Biochemist: Which surface does this nanobody cover on its target, a peptidylprolyl isomerase from Metakinetoplastina?

The target sequence is MSRNDCVMMDKIIEGDGKTIPRQGSIVTLDYVGYLPDGRKFDSTIERGKPFVFRVGCGEVIKGWDEGIVQMSKGERSRLTMPPSLAFGSTGFPGIIPPNTVIVFEVTLLDVV

The starting nanobody is DVQLVESGGGLVQPGGSLRLSCAASGFISRIRVMSWFRQAPGKEREFIGAIAWKSDTPYYAVSEKGRFTISRDNSKNTLYLQMNSLRPEDTAVYYCAANLGLMYYGSAYLANYWGQGTLVTVSS

A model of the two together, with the target as the first chain:
Amino acid sequence: MSRNDCVMMDKIIEGDGKTIPRQGSIVTLDYVGYLPDGRKFDSTIERGKPFVFRVGCGEVIKGWDEGIVQMSKGERSRLTMPPSLAFGSTGFPGIIPPNTVIVFEVTLLDVV
Amino acid sequence: DVQLVESGGGLVQPGGSLRLSCAASGFISRIRVMSWFRQAPGKEREFIGAIAWKSDTPYYAVSEKGRFTISRDNSKNTLYLQMNSLRPEDTAVYYCAANLGLMYYGSAYLANYWGQGTLVTVSS
């Protein structure tokens, strides 16, 4: 299986199909991140504050930079990421184990 | 809300050592990650490393070569940066940061809270 080299994307809610981020776009999104056992490891919903970043510029894990540019405004999708596109062999000690597949549910709220 | 106060900076000779402290107070139960950054004159803030709140195992920037050690003291809600074998290029303002979420990857504008910084000058 070569899925370890790409973000798997499963669309949950269709976006507008036309407002699509490019490299350098400022995006606003909601997300919930899950470990393989289903535990949440992070959530903008629980914090009550959407996440804002510049896409395609290495500000976040590679799977987000690669996946978010495939979404349109209003879209909610499930992004499944191999460790090579996420936290790698290091993980994030205390939160993400080494070599762990992670899953996000992401809603793209705005693109500038 | 959350307040971060760095201390321990100062003037040190090349090859010397310093330990920086960052005391966290306020609503600290919401903190997920604590981090160290530095900013040399004329440069952008540079990520040094991070540690999950309540973890004993730090994560370091790929460029880190083992001269710096991040630790924490659970009883004092304090983050430390031990710096050894200091060089003139380590001269910078050192910042403590806290984040309420995990999507923190060394970008300064992703941190939720910042301390005011502590100056480290490495000069003979």

Structural biologist: It covers a largely aromatic patch formed by target Y31, F41, F51, W64, F87 and F104, along with the loop carrying F92 and I95 and the charged D42, R47, K49 and E59. Numbering runs sequentially along each chain, with no antibody scheme. All structures and effects here are inferred from computational predictions rather than measured.

Biochemist: The first step combines R32L in CDR1 with A52Y in CDR2. What happens?

Structural biologist: Binder R32 hydrogen-bonds to the backbone of target F41, and binder A52 rests against target F92 and I95. The predicted effect is strongly negative. No reliable pose emerges, so a lost hydrogen bond and crowding by tyrosine are only possible explanations. The start remains the working design.

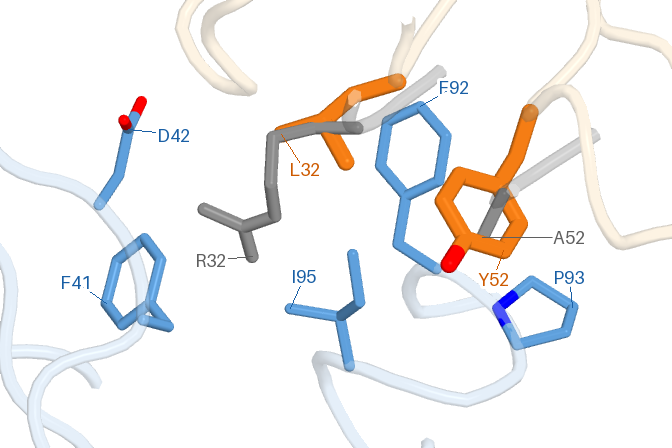
Binder changes A52Y and R32L, old side chains gray and new ones orange, with target F41, D42, F92 and I95 in blue. The close-ups each come from a single predicted structure, whose polar contacts are dashed; the text goes by what most predictions agree on, which may be fewer bonds.

Biochemist: What about A50M in CDR2?

Structural biologist: Binder A50 touches target F92. The change is predicted to be damaging and is dropped. The binder's placement becomes uncertain, but methionine may be too long for a space that suits a methyl group.

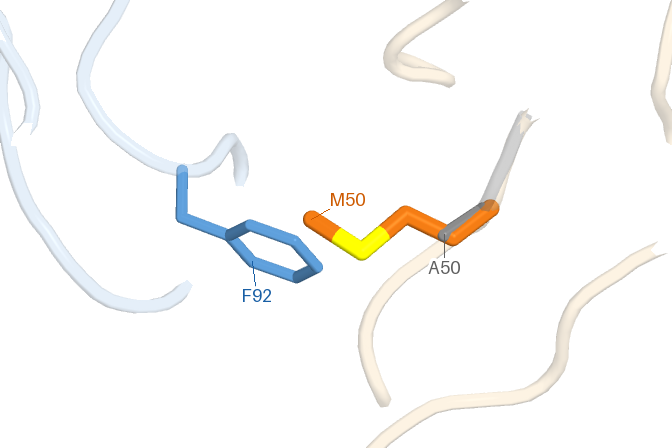
A50M beside target F92, with the variant laid onto the earlier design's pose.

Biochemist: And P58N with Y105P?

Structural biologist: Binder P58 grazes target P93, while Y105 in CDR3 lies against target F87. Together the changes are predicted to destabilize the complex, so neither stays. There is no dependable pose to interpret, though removing one proline and adding another could reshape both loops.

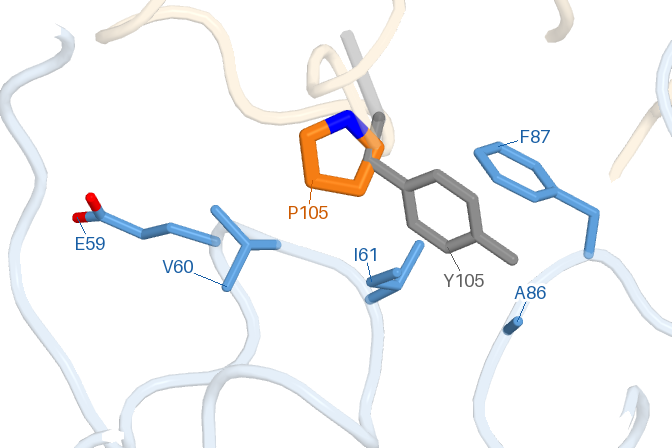
Y105P with target E59, V60, I61 and F87.

Biochemist: How do L100R and Y109H fare in CDR3?

Structural biologist: Binder L100 leans on target R47, and binder Y109 just reaches target E59. The pair is predicted to be tolerated, with no real gain, and is not kept. The new H109 hydrogen-bonds to E59, which binder L110 also touches, but R100 sits near the positive target R47 and K49. Repulsion may cancel the added contacts.

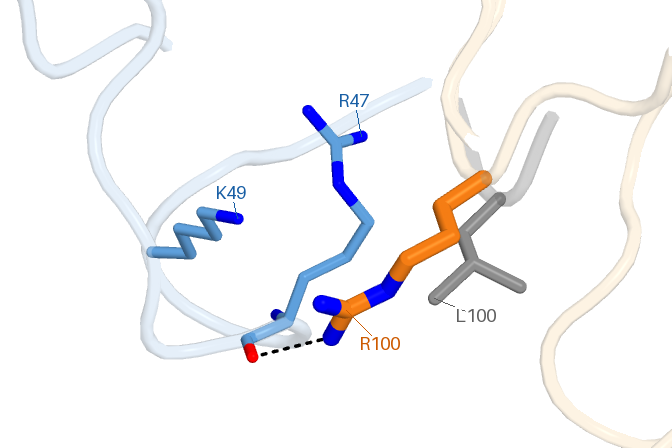
L100R with target R47 and K49.

Biochemist: What does M103V do?

Structural biologist: Binder M103 reaches from CDR3 into a pocket of target Y31, F51, I61, W64 and F104. Valine is predicted to stabilize the complex greatly and enters the working design. It keeps the I61, W64 and F104 contacts and forms a backbone-to-backbone hydrogen bond with I61, while binder L110 gains target E59. A compact, branched side chain probably seats the loop better than flexible methionine.

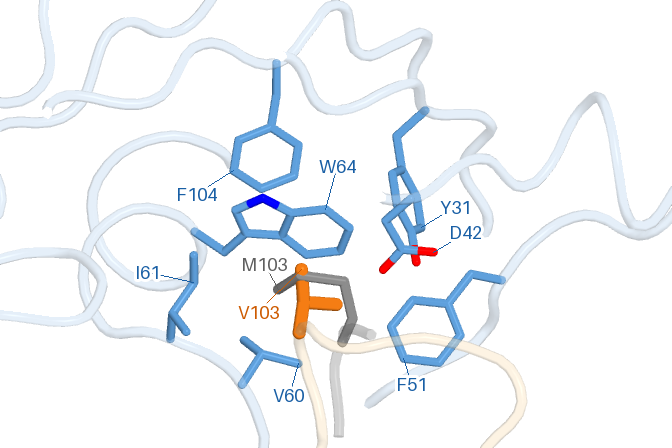
M103V among target Y31, F51, I61, W64 and F104.

Biochemist: Next to it, what about Y104R with Y105I?

Structural biologist: Binder Y104 contacts target F51, and binder Y105 now meets target F87 and F92. The pair is predicted to be severely damaging and is discarded. Without a trustworthy pose the cause is unclear, although arginine's charge may suit this hydrophobic neighborhood poorly.

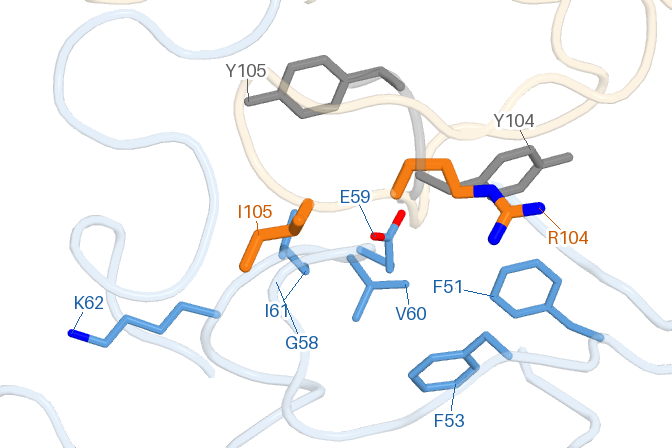
Y104R and Y105I laid onto the earlier design's pose, with target F51, F53, E59 and I61.

Biochemist: And Y104G with N112D?

Structural biologist: Binder Y104 still rests on target F51, whereas N112, further along CDR3, has no consistent partner. The predicted effect is positive, and both changes carry forward. The new D112 forms salt bridges with target R47 and K49, while G104 hardly touches the target. Binder V103 gains target Y31 and backbone hydrogen bonds to D42 and R47, giving up its bond to I61, and binder L100 loses a backbone bond to R47. Charge pairing, a loop resettling around glycine, or both could be responsible.

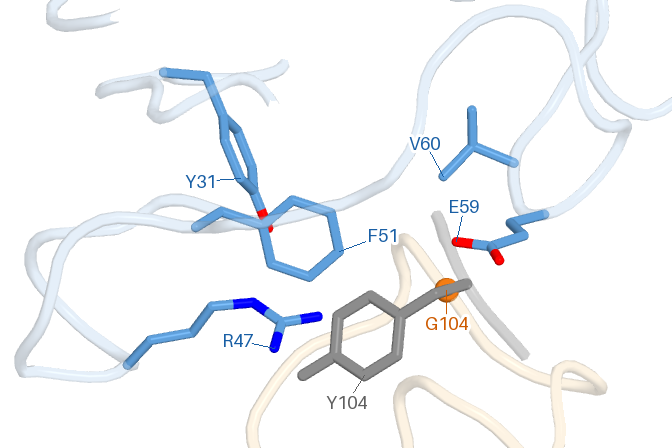
Y104G with target Y31, R47, F51, E59 and V60.

Biochemist: What follows from G101V with Y105P?

Structural biologist: The backbone of binder G101 hydrogen-bonds to target R47, and binder Y105 sits against target F87 and F92. This step is predicted to destabilize the complex sharply and is set aside. The pose is unresolved, but both replacements restrict the backbone and might keep CDR3 from fitting.

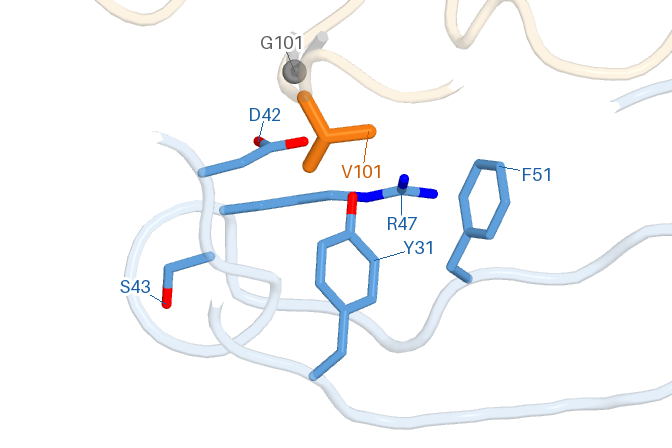
G101V with target Y31, D42, R47 and F51.

Biochemist: Back in CDR2, how about A52I alone?

Structural biologist: Binder A52 nestles against target F92 and I95. Isoleucine is predicted to be highly damaging, so alanine stays. No convincing pose results, but a shortage of room would fit both this and the earlier step with tyrosine.

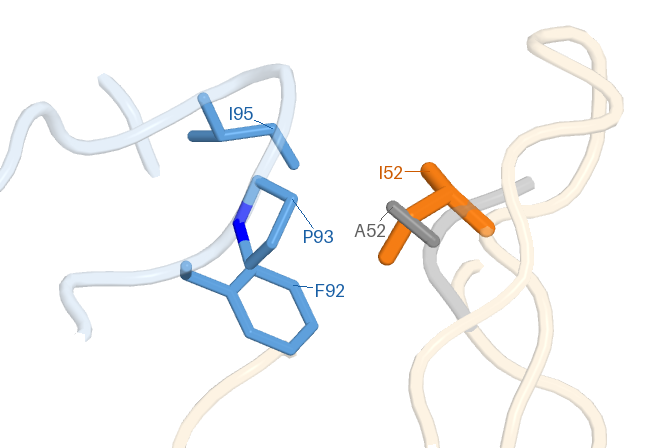
A52I with target F92, P93 and I95.

Biochemist: What about V103I together with Y105V?

Structural biologist: Binder V103 contacts target Y31, F51, V60, W64 and F104, and binder Y105 spans target F87 and F92. The combination is predicted to be advantageous and joins the working design. The new I103 retains valine's contacts and backbone hydrogen bonds and adds target I61, while V105 keeps only F92. Isoleucine may fill the pocket more completely, though its contribution cannot be separated from that of V105.

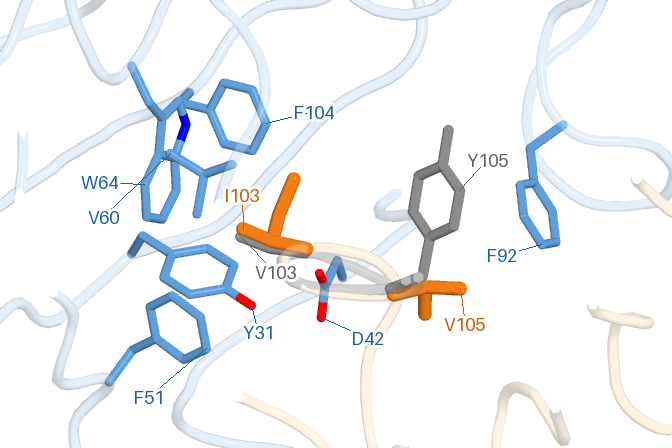
V103I and Y105V with target Y31, F51, W64, F92 and F104.

Biochemist: How do V33S in CDR1 and A50G turn out?

Structural biologist: Binder V33 and A50 both press on target F92. The predicted effect is strongly negative, and the pair is dropped. Serine only brushes F92, and glycine makes no lasting contact. Binder L102 also loses target F41 and F87. New contacts, including a salt bridge from binder R32 to target D42, apparently cannot make up for thinner hydrophobic packing.

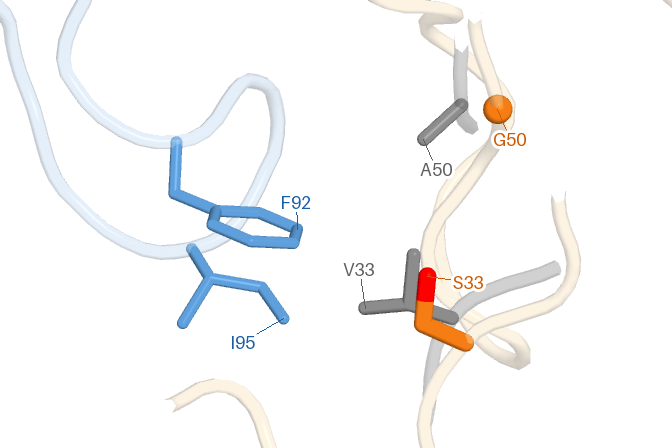
V33S and A50G with target F92 and I95.

Biochemist: And R30K, also in CDR1?

Structural biologist: Binder R30 hydrogen-bonds to the backbone of target E46 and R47. The predicted effect is neutral, and the working design keeps arginine. Lysine finds no regular partner, which suggests those bonds contribute little.

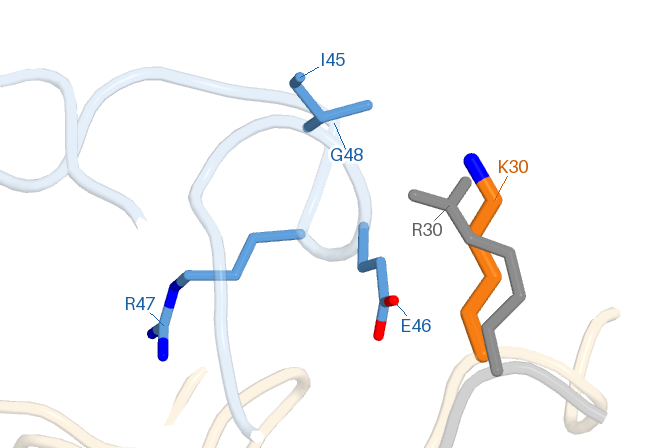
R30K with target I45, E46, R47 and G48.

Biochemist: What happens with G101T and L102M?

Structural biologist: Binder G101 now lightly touches target D42 and R47. Binder L102 sits among target F41, F87, F92, I95 and I96, with its backbone bonded to D42. The pair is predicted to be damaging and is not adopted. Threonine contacts target Y31 and R47, methionine loses I96 and leans on D42, and binder D112 loses its bridge to target K49. The altered shapes may nudge the loop out of its best fit.

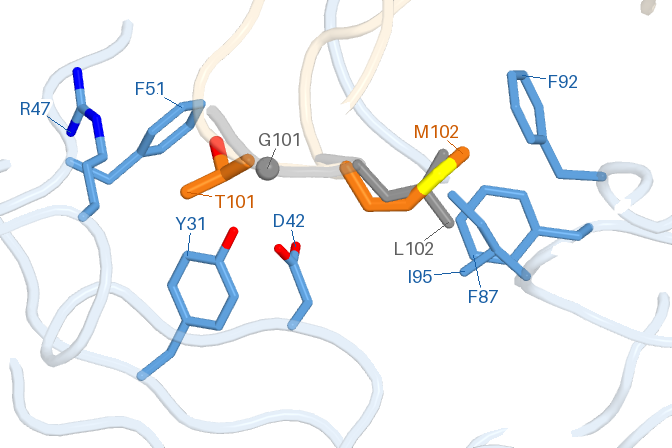
G101T and L102M with target Y31, D42, R47, F87 and F92.

Biochemist: And L102I with S107N?

Structural biologist: Binder L102 occupies that same cluster, while binder S107 skims target E59. These changes are predicted to destabilize the complex, so both are left behind. Isoleucine misses target F92, and asparagine settles against E59 as binder Y109 loses it. Branching nearer the backbone may fit this site less well than leucine does, although S107N could contribute.

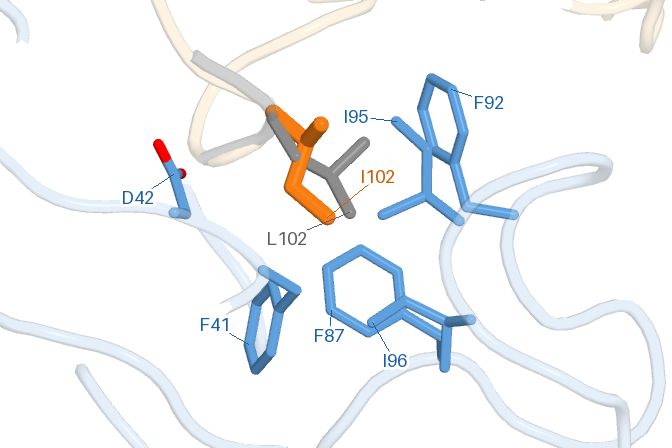
L102I among target F41, F87, F92, I95 and I96.

Biochemist: What about R32L paired with L102Y?

Structural biologist: Binder R32 bonds to the backbone of target F41, a residue that binder L102 also touches in its cluster. The predicted effect is very negative, and the working design stands. The new L32 scarcely reaches target D42, tyrosine loses target F87 and I96, and binder D112 loses its bridge to target R47. Tyrosine may be too bulky, but R32L appears in both this and the first step, so it could matter too.

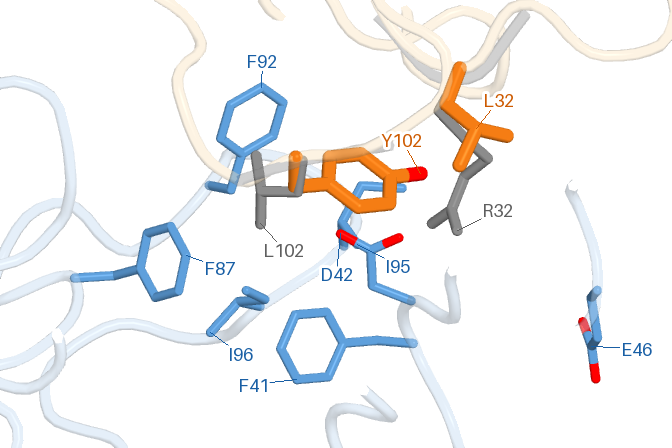
R32L and L102Y with target F41, D42, F87, F92 and I96.

Biochemist: How does S55L in CDR2 fare with G104H?

Structural biologist: Binder S55 makes glancing contact with target P93 and G94, as binder G104 does with target F51, E59 and V60. The step is predicted to be severely damaging and is rejected. Leucine meets G94, histidine meets F51, and new hydrogen bonds reach the backbone of target I61 and E59. However, binder A52, L102 and L110 lose target I95, F92 and F53, respectively. The added bulk probably displaces more useful packing.

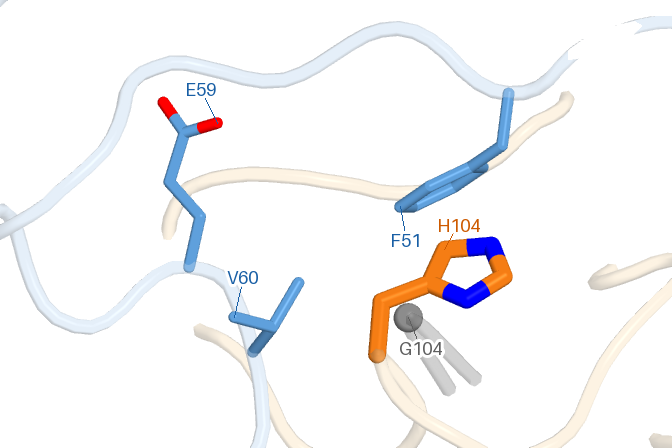
G104H with target F51, E59 and V60.

Biochemist: Which design ranks best overall?

Structural biologist: It carries M103I, Y104G, Y105V and N112D relative to the start. Their combined predicted effect is strongly positive, and the interface is modelled with confidence.

Its sequence is DVQLVESGGGLVQPGGSLRLSCAASGFISRIRVMSWFRQAPGKEREFIGAIAWKSDTPYYAVSEKGRFTISRDNSKNTLYLQMNSLRPEDTAVYYCAANLGLIGVGSAYLADYWGQGTLVTVSS

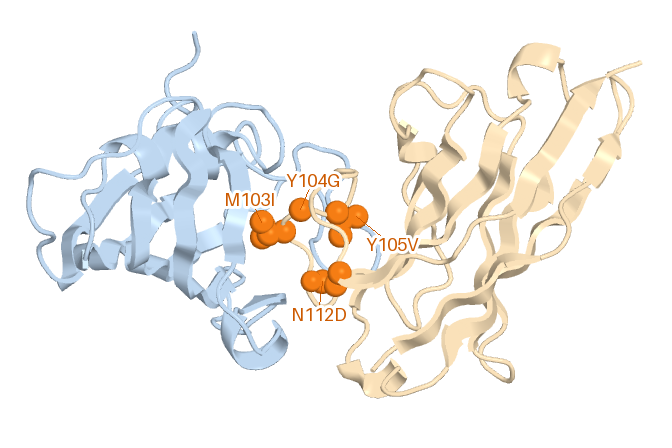
The whole final complex, with the target pale blue, the binder pale orange and the side chains that differ from the start as orange spheres.

Biochemist: So what does this target want from a binder?

Structural biologist: The predictions favor neighboring aliphatic anchors in CDR3: leucine at 102 among target F41, F87, F92, I95 and I96, and a branched residue at 103, isoleucine in the best design, against target Y31, I61, W64 and F104. Both also offer backbone hydrogen bonds to target D42. The favored binder flanks them with glycines at 101 and 104, lays L110 on target F51 and F53, and faces target R47 and K49 with aspartate at 112. Around the target's F92 loop it uses small hydrophobic residues, V33, A50, A52 and V105, together with Y59, while its R32 holds the backbone of target F41.

The predictions argue most directly against enlarging binder A50 or A52. From paired changes, and so less certainly, they also disfavor stripping the packing around target F92, replacing binder R32 or L102, adding bulk at 101 or 104, and placing proline at 105.